Designing a minibinder against peptide deformylase

Peptide deformylase is the enzyme that removes the formyl group from the first methionine of newly made bacterial proteins. The site considered here was made largely of loops, flanked by helix and strand, with a mix of charged and hydrophobic side chains.

Target sequence: MAQLNIRTEHDPALRKKSRPVTEITQRIRTLLDDMLETMRAADGVGLAAPQVGVLRRIVVIEVTPGEVLELINPKILAQSGEMTGLEGCLSVPGKQGVVKRPSFVRVEALDRNGVMQTYEGTELLARCLCHEIDHLDGILYTDKAEKIIYPDEDGEYSEDDET

The starting binder was a helical protein of 76 residues: SEEEEVRSRLRRFAKNFLLSHLGIPEERESREVVDELYEEYVKGKKEGKTPAEIGKELEKVLKEIIEELRKKRKKR

Structure prediction before any mutation:
Amino acid sequence: MAQLNIRTEHDPALRKKSRPVTEITQRIRTLLDDMLETMRAADGVGLAAPQVGVLRRIVVIEVTPGEVLELINPKILAQSGEMTGLEGCLSVPGKQGVVKRPSFVRVEALDRNGVMQTYEGTELLARCLCHEIDHLDGILYTDKAEKIIYPDEDGEYSEDDET
Amino acid sequence: SEEEEVRSRLRRFAKNFLLSHLGIPEERESREVVDELYEEYVKGKKEGKTPAEIGKELEKVLKEIIEELRKKRKKR
């Protein structure tokens, strides 16, 4: 298992459309393991393969402790509702964005054994699923953000805002 | 240790959940939150709950903490 280098927002790889996996090889399974380790070491709850320079439609997610989702060729089957919240990204350090997402999503994807699985998400999982799948199409949350927040610059002033 | 690994996963979960609701949390808040989540996690495991069931309970705890943190921030 190895930690991979996470690419940052100016890297052209993050703007390319990732290609489907046509055969799940041992190399793909090793990539899944490496992505999970990389994600955990970076304190993230999701990671997409283009973030580590691999232009394949592969995502790993661990929002709930111990519940690892390995998504190969994920597809959103349904989405409904709406929620607005803050997003950050391992590839966009030093920023957050106010992003509107569906409050419910249903996704199908192959797991590491080539078995089609269906996942449903709400709350952080729904946000994470949308966020990571966007990476596969070269879309960063900053493209969808209604507002960009720079916590180091705005944190002290934000204390005076009433909510 | 197994406890340390669980606490690390809980820290990551809490950090990102709080981030999505409040922005970047203070370090002190993260440590206190992890302790409370760990208690709930261990309770759920002893009761035989699934990871999804435990996750929902952890979210309830975090939502209560978010309410307390919002009150604290308004007092400033």
């Amino acid at each position: 298992m190895a930690q991979l280098n996470i690419r940052t927002e100016h890297d052209p790889a993050l703007r390319k459309k990732s290609r489907p996996v046509t055969e799940i090889t041992q190399r793909i399974r090793t990539l899944l393991d490496d992505m999970l380790e990389t994600m955990r070491a970076a304190d993230g709850v999701g990671l997409a393969a283009p973030q580590v320079g691999v232009l394949r439609r592969i995502v790993v997610i661990e929002v709930t402790p111990g519940e690892v989702l390995e998504l190969i060729n994920p597809k959103i089957l349904a989405q409904s509702g709406e929620m607005t919240g803050l997003e950050g990204c391992l590839s966009v350090p030093g920023k957050q964005g106010v992003v509107k997402r569906p409050s419910f999503v249903r996704v199908e994807a192959l797991d590491r054994n080539g078995v089609m699985q269906t996942y449903e998400g709400t709350e952080l999982l729904a946000r994470c699923l949308c966020h990571e799948i966007d990476h596969l199409d070269g879309i960063l949350y900053t493209d969808k953000a209604e507002k960009i927040i720079y916590p180091d610059e705005d944190g002290e002033y934000s204390e005076d805002d009433e909510t | 240790s197994e406890e340390e690994e669980v606490r690390s996963r809980l820290r990551r979960f809490a950090k990102n959940f709080l981030l999505s609701h409040l922005g970047i949390p203070e370090e002190r808040e993260s440590r206190e939150v992890v302790d409370e989540l760990y208690e709930e996690y261990v309770k759920g495991k002893k009761e035989g709950k699934t990871p999804a069931e435990i996750g929902k309970e952890l979210e309830k705890v975090l939502k209560e903490i978010i309410e307390e943190l919002r009150k604290k921030r308004k007092k400033r």

All structures, and all verdicts on whether binding rose, fell or held, came from computation rather than measurement. At each step, a script made substitutions in the working design, the best binder so far, and the variant was compared with it.

1. N16I and S20T together gave a predicted loss. In the binder's first helix, N16 had hydrogen-bonded to the backbone of target D43. Isoleucine lay against target V45 and L124 but could not make that bond, while T20 still bonded to the backbone of target L86. The salt bridge from binder K15 to target D43 also disappeared. Losing the asparagine's bond was a plausible cause, though neither substitution was tested alone.

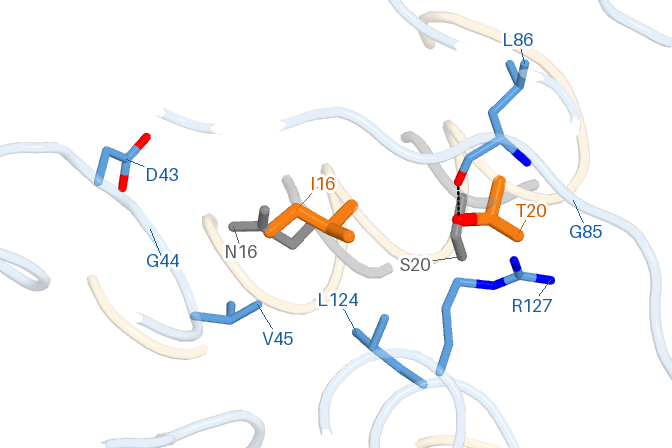
N16I and S20T near target D43, V45, L86 and L124, with old side chains in gray, new ones in orange and target residues in blue. Dashes in these pictures mark polar contacts in a single prediction; some don't hold up in repeat predictions, and the text doesn't count them.

2. With L19F, computed binding went up. This first-helix leucine had rested against target Q96, whereas phenylalanine also reached target L86, E87 and G88. The broad ring probably covered this stretch better, outweighing the packing lost at binder F13 and L58. F19 joined the working design.

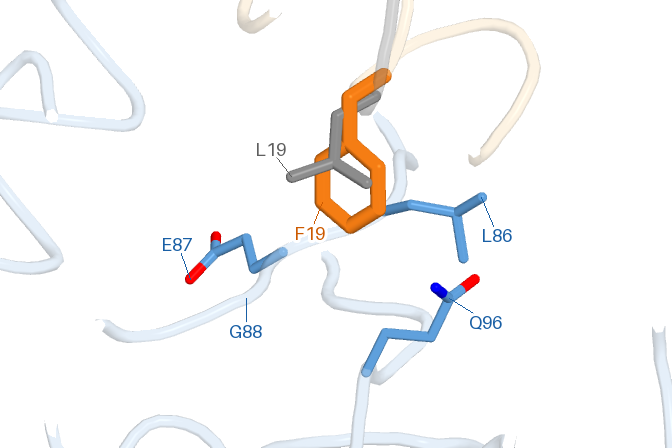
L19F beside target L86, E87, G88 and Q96.

3. K15P ranked far lower. Lysine had formed a salt bridge with target D43, and the proline variant could not be placed on the target with confidence. Proline lacks the backbone NH that a helix needs, so it probably disrupted the first helix.

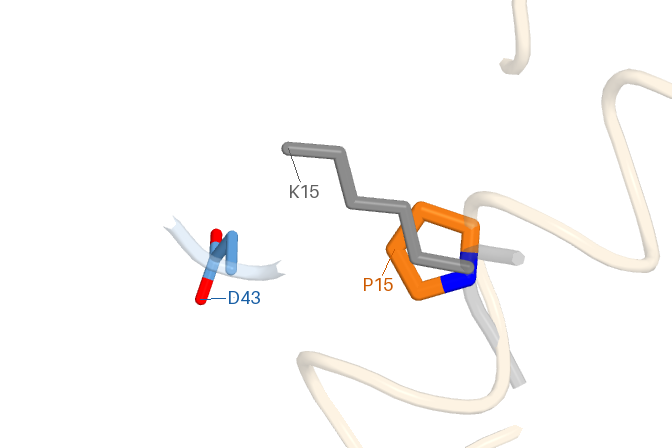
K15P overlaid on the earlier design's pose, with target D43.

4. The pair R12W and Y41S made a much poorer predicted binder. R12, in the first helix, had lain against target R40, D43 and G44, hydrogen-bonding to the G44 backbone and forming a salt bridge with target E62. Y41, in the second helix, had only grazed target P65. No reliable binding pose emerged. Tryptophan could not replace the charge pairing, but removing the tyrosine may also have harmed the binder's fold.

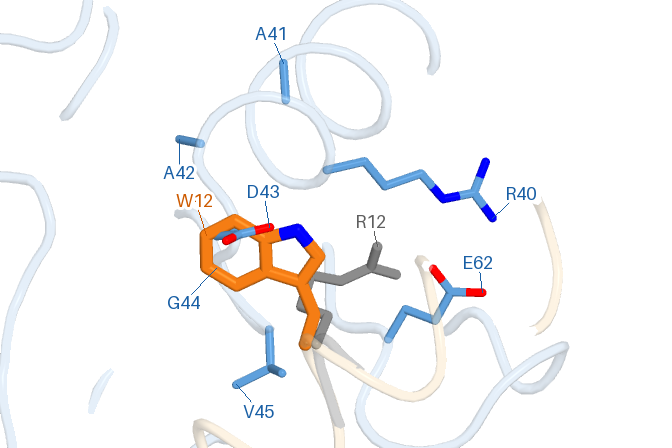
R12W overlaid on the earlier design's pose, near target R40, D43, G44 and E62.

5. P51H left predicted binding about level. Like proline, histidine at this third-helix position touched target G66, and it added a hydrogen bond to that residue's backbone. An exposed bond competes with water, which may explain why it earned little. P51 stayed.

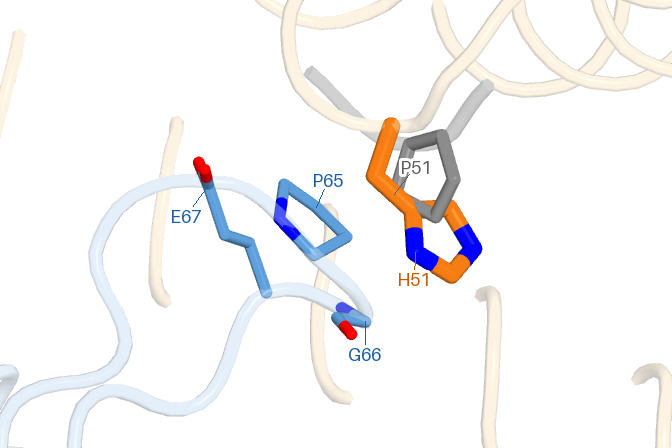
P51H next to target P65, G66 and E67.

6. K15N also made little difference to the ranking. Asparagine gave up the salt bridge to target D43 and found no lasting partner. The bridge therefore looked dispensable, pointing to the backbone as the trouble with proline in step 3. The working design kept K15.

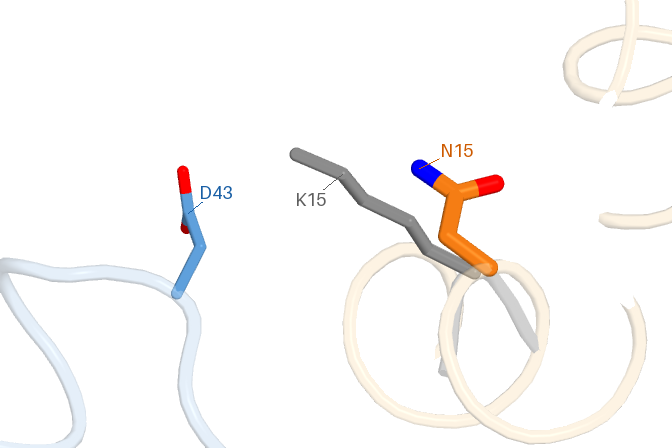
K15N with target D43.

7. Computed binding fell sharply with L10H and I24S. L10, in the first helix, had packed against target P65, while I24, in the following loop, had brushed target Q96 and P151. The variant's placement was too uncertain to read. Both substitutions made hydrophobic positions polar, and either could have weakened the interface or the fold.

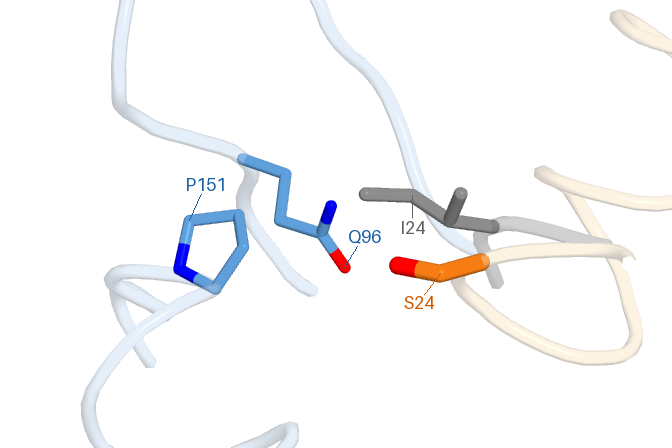
I24S overlaid on the earlier design's pose, with target Q96 and P151.

8. F17W brought a large predicted loss. The first-helix phenylalanine had sat against target E123 and L124, whereas tryptophan touched target V63 and L124. Binder R9 and L10 came away from target P65, and binder K56 lost its hydrogen bond to target T122. A new bond from binder E59 to target T64 did not compensate. The larger ring seemed to push the binder out of its fit.

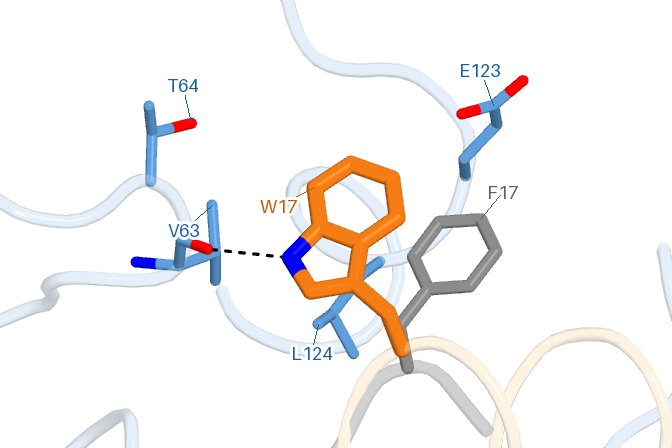
F17W among target V63, T64, E123 and L124.

9. R9A combined with S20T ranked higher. Alanine kept the first helix in contact with target P65 while removing a positive charge near target R40, which may have eased repulsion. T20 preserved the backbone-to-backbone hydrogen bond with target L86 and added packing against target R127. Binder F13 regained target L124 but left P65, and binder R12 lost its bond to target G44. Both substitutions were carried forward, with their separate contributions unresolved. Threonine's presence here made N16I the likelier culprit in step 1.

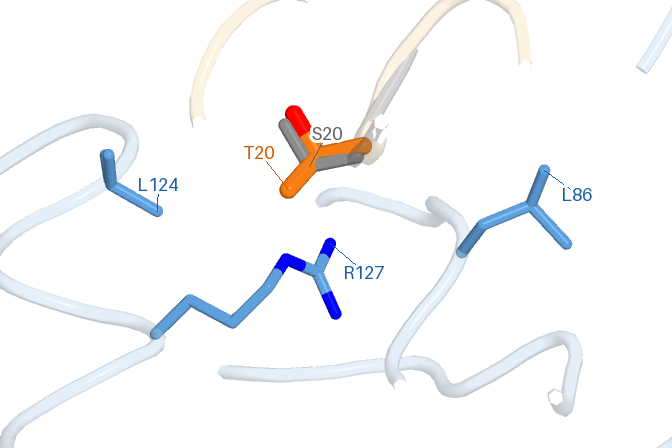
S20T near target L86, L124 and R127.

10. S8A was essentially neutral for predicted binding. Neither side chain at this first-helix position made steady contact with the target, and alanine's preference for helices brought no evident benefit. It was not kept.

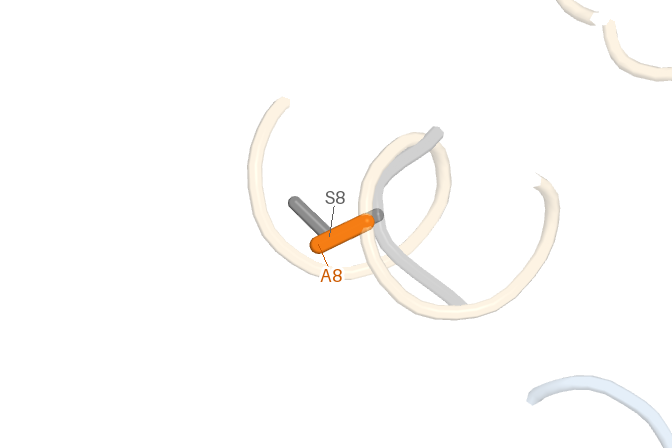
S8A, with no target residue close enough to be drawn.

11. F13A was a poorer predicted binder. The ring had extended from the first helix onto target V63, T64 and L124, while alanine only skimmed target V45, V63 and L124. A methyl group probably left this largely hydrophobic patch underfilled.

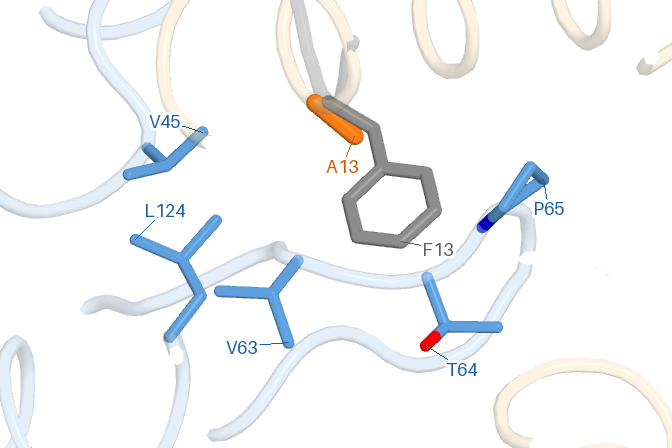
F13A facing target V45, V63, T64, P65 and L124.

12. R12D with R73K sent computed binding far down. Aspartate put a negative charge where arginine had paired with target E62 and lain beside target D43, and no dependable pose was found. The other substitution was conservative, at a third-helix position with no steady target contact. Charge reversal was thus the likelier cause, although it was not isolated.

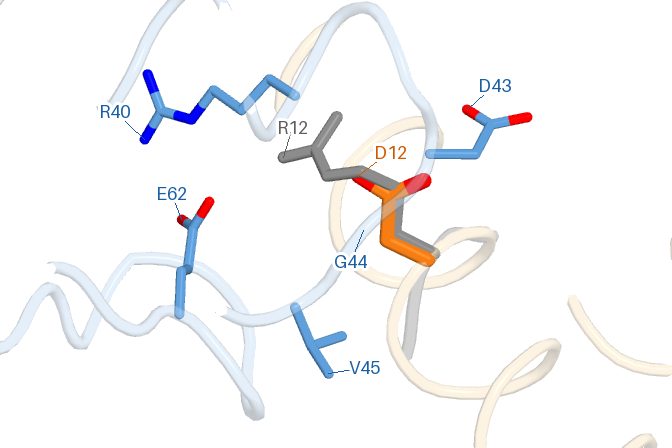
R12D overlaid on the earlier design's pose, near target R40, D43 and E62.

13. F13A together with P51L produced a large predicted loss. A13 again made only glancing contact with the hydrophobic patch. L51 touched target G66 as well as E67, which the proline had already reached. The drop exceeded that for F13A alone, suggesting that leucine added a cost in this background, though its contacts did not explain why.

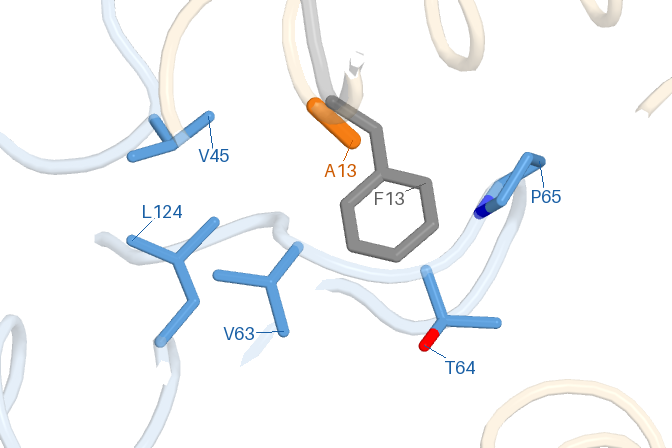
F13A with target V45, V63, T64, P65 and L124.

14. R73L ranked about the same as the working design. Neither arginine nor leucine engaged the target steadily from this spot late in the third helix, so the charge apparently mattered little. R73 remained.

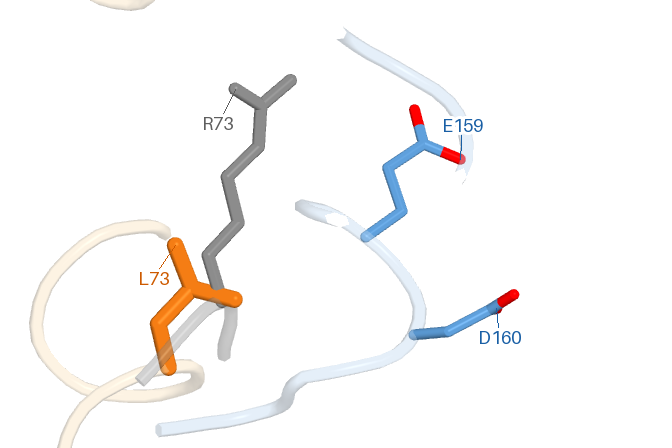
R73L with target E159 and D160.

15. Predicted binding dropped steeply with L22H. This leucine, late in the first helix, had just reached target L86, and histidine instead hydrogen-bonded to target E159. Binder F19 gained a backbone bond to target Q96 but lost its packing on L86, while binder F13 and F17 lost contact with target T64 and E123, respectively. The leucine may have helped seat the whole helix despite its faint direct contact.

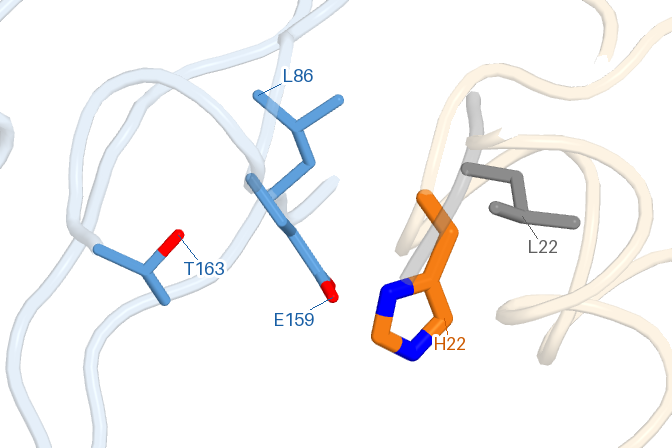
L22H near target L86, E159 and T163.

16. K15I and R73H left computed binding roughly unchanged. I15 could not bridge to target D43, and H73, like the arginine before it, had no steady target partner. This agreed with the tolerance seen at both positions in steps 6 and 14. Neither substitution was adopted.

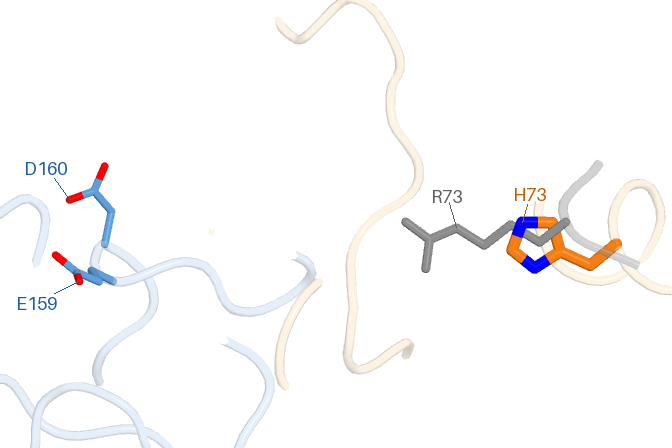
R73H with target E159 and D160.

17. K63I yielded no clear predicted gain or loss. The third-helix lysine had formed a salt bridge with target E123, and isoleucine made no lasting contact in its place. Water may have screened that charge pair enough to make it expendable. K63 stayed.

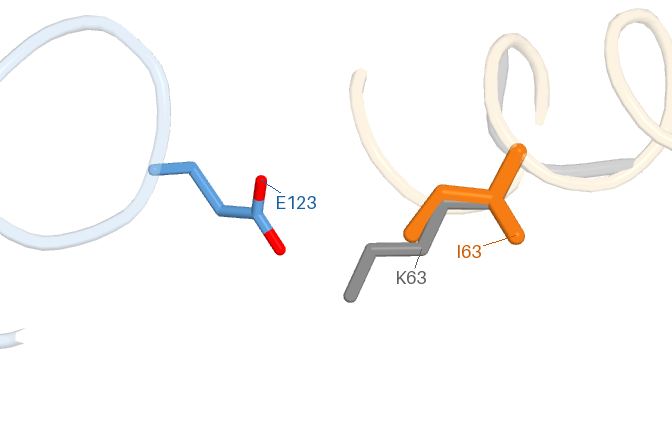
K63I beside target E123.

18. E39P and A52P delivered a predicted gain. Position 39, in the second helix, had no steady target contact before or after. Near the start of the third helix, A52's backbone hydrogen bond to target E67 gave way to proline packing against that residue, and binder F13 regained target P65. Proline often suits a helix's first turn and may have steadied the binder there, but neither substitution could be credited separately. Both were kept.

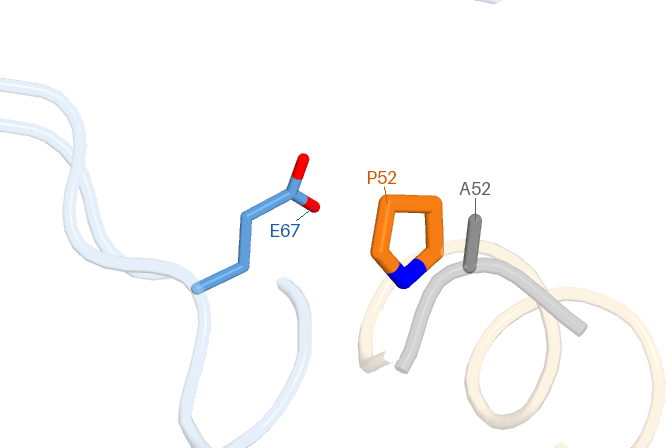
A52P against target E67.

The design from step 18 was the best overall, carrying R9A, L19F, S20T, E39P and A52P. It ranked far higher than the starting binder, and its interface was predicted with confidence.

Final sequence: SEEEEVRSALRRFAKNFLFTHLGIPEERESREVVDELYPEYVKGKKEGKTPPEIGKELEKVLKEIIEELRKKRKKR

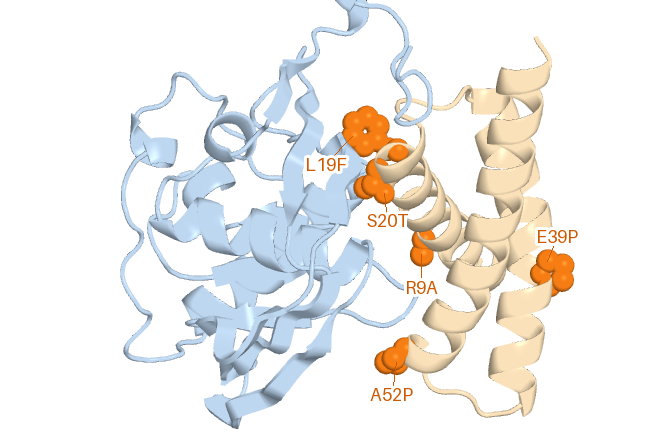
The final complex, with the target in pale blue, the binder in pale orange and side chains that differ from the start as orange spheres.

The predictions favored an intact first helix carrying most of the interface. Binder positions 13, 17 and 19 suited phenylalanine: F13 over target V63, P65 and L124, F17 against target L124, and F19 across target L86 to G88 and Q96. Position 22 preferred leucine to histidine. Paired substitutions gave less direct support for R12 bridging to target E62, N16 bonding to the backbone of target D43, A9 and L10 against target P65, T20 beside target L86, and prolines at 51 and 52 against the target's G66 and E67.

The salt bridges from binder K15 and K63 appeared optional, and positions 8 and 73 tolerated change. The predictions argued against proline in the middle of the first helix, shrinking F13, enlarging F17, making L22 polar and, probably, giving up the positive charge at position 12.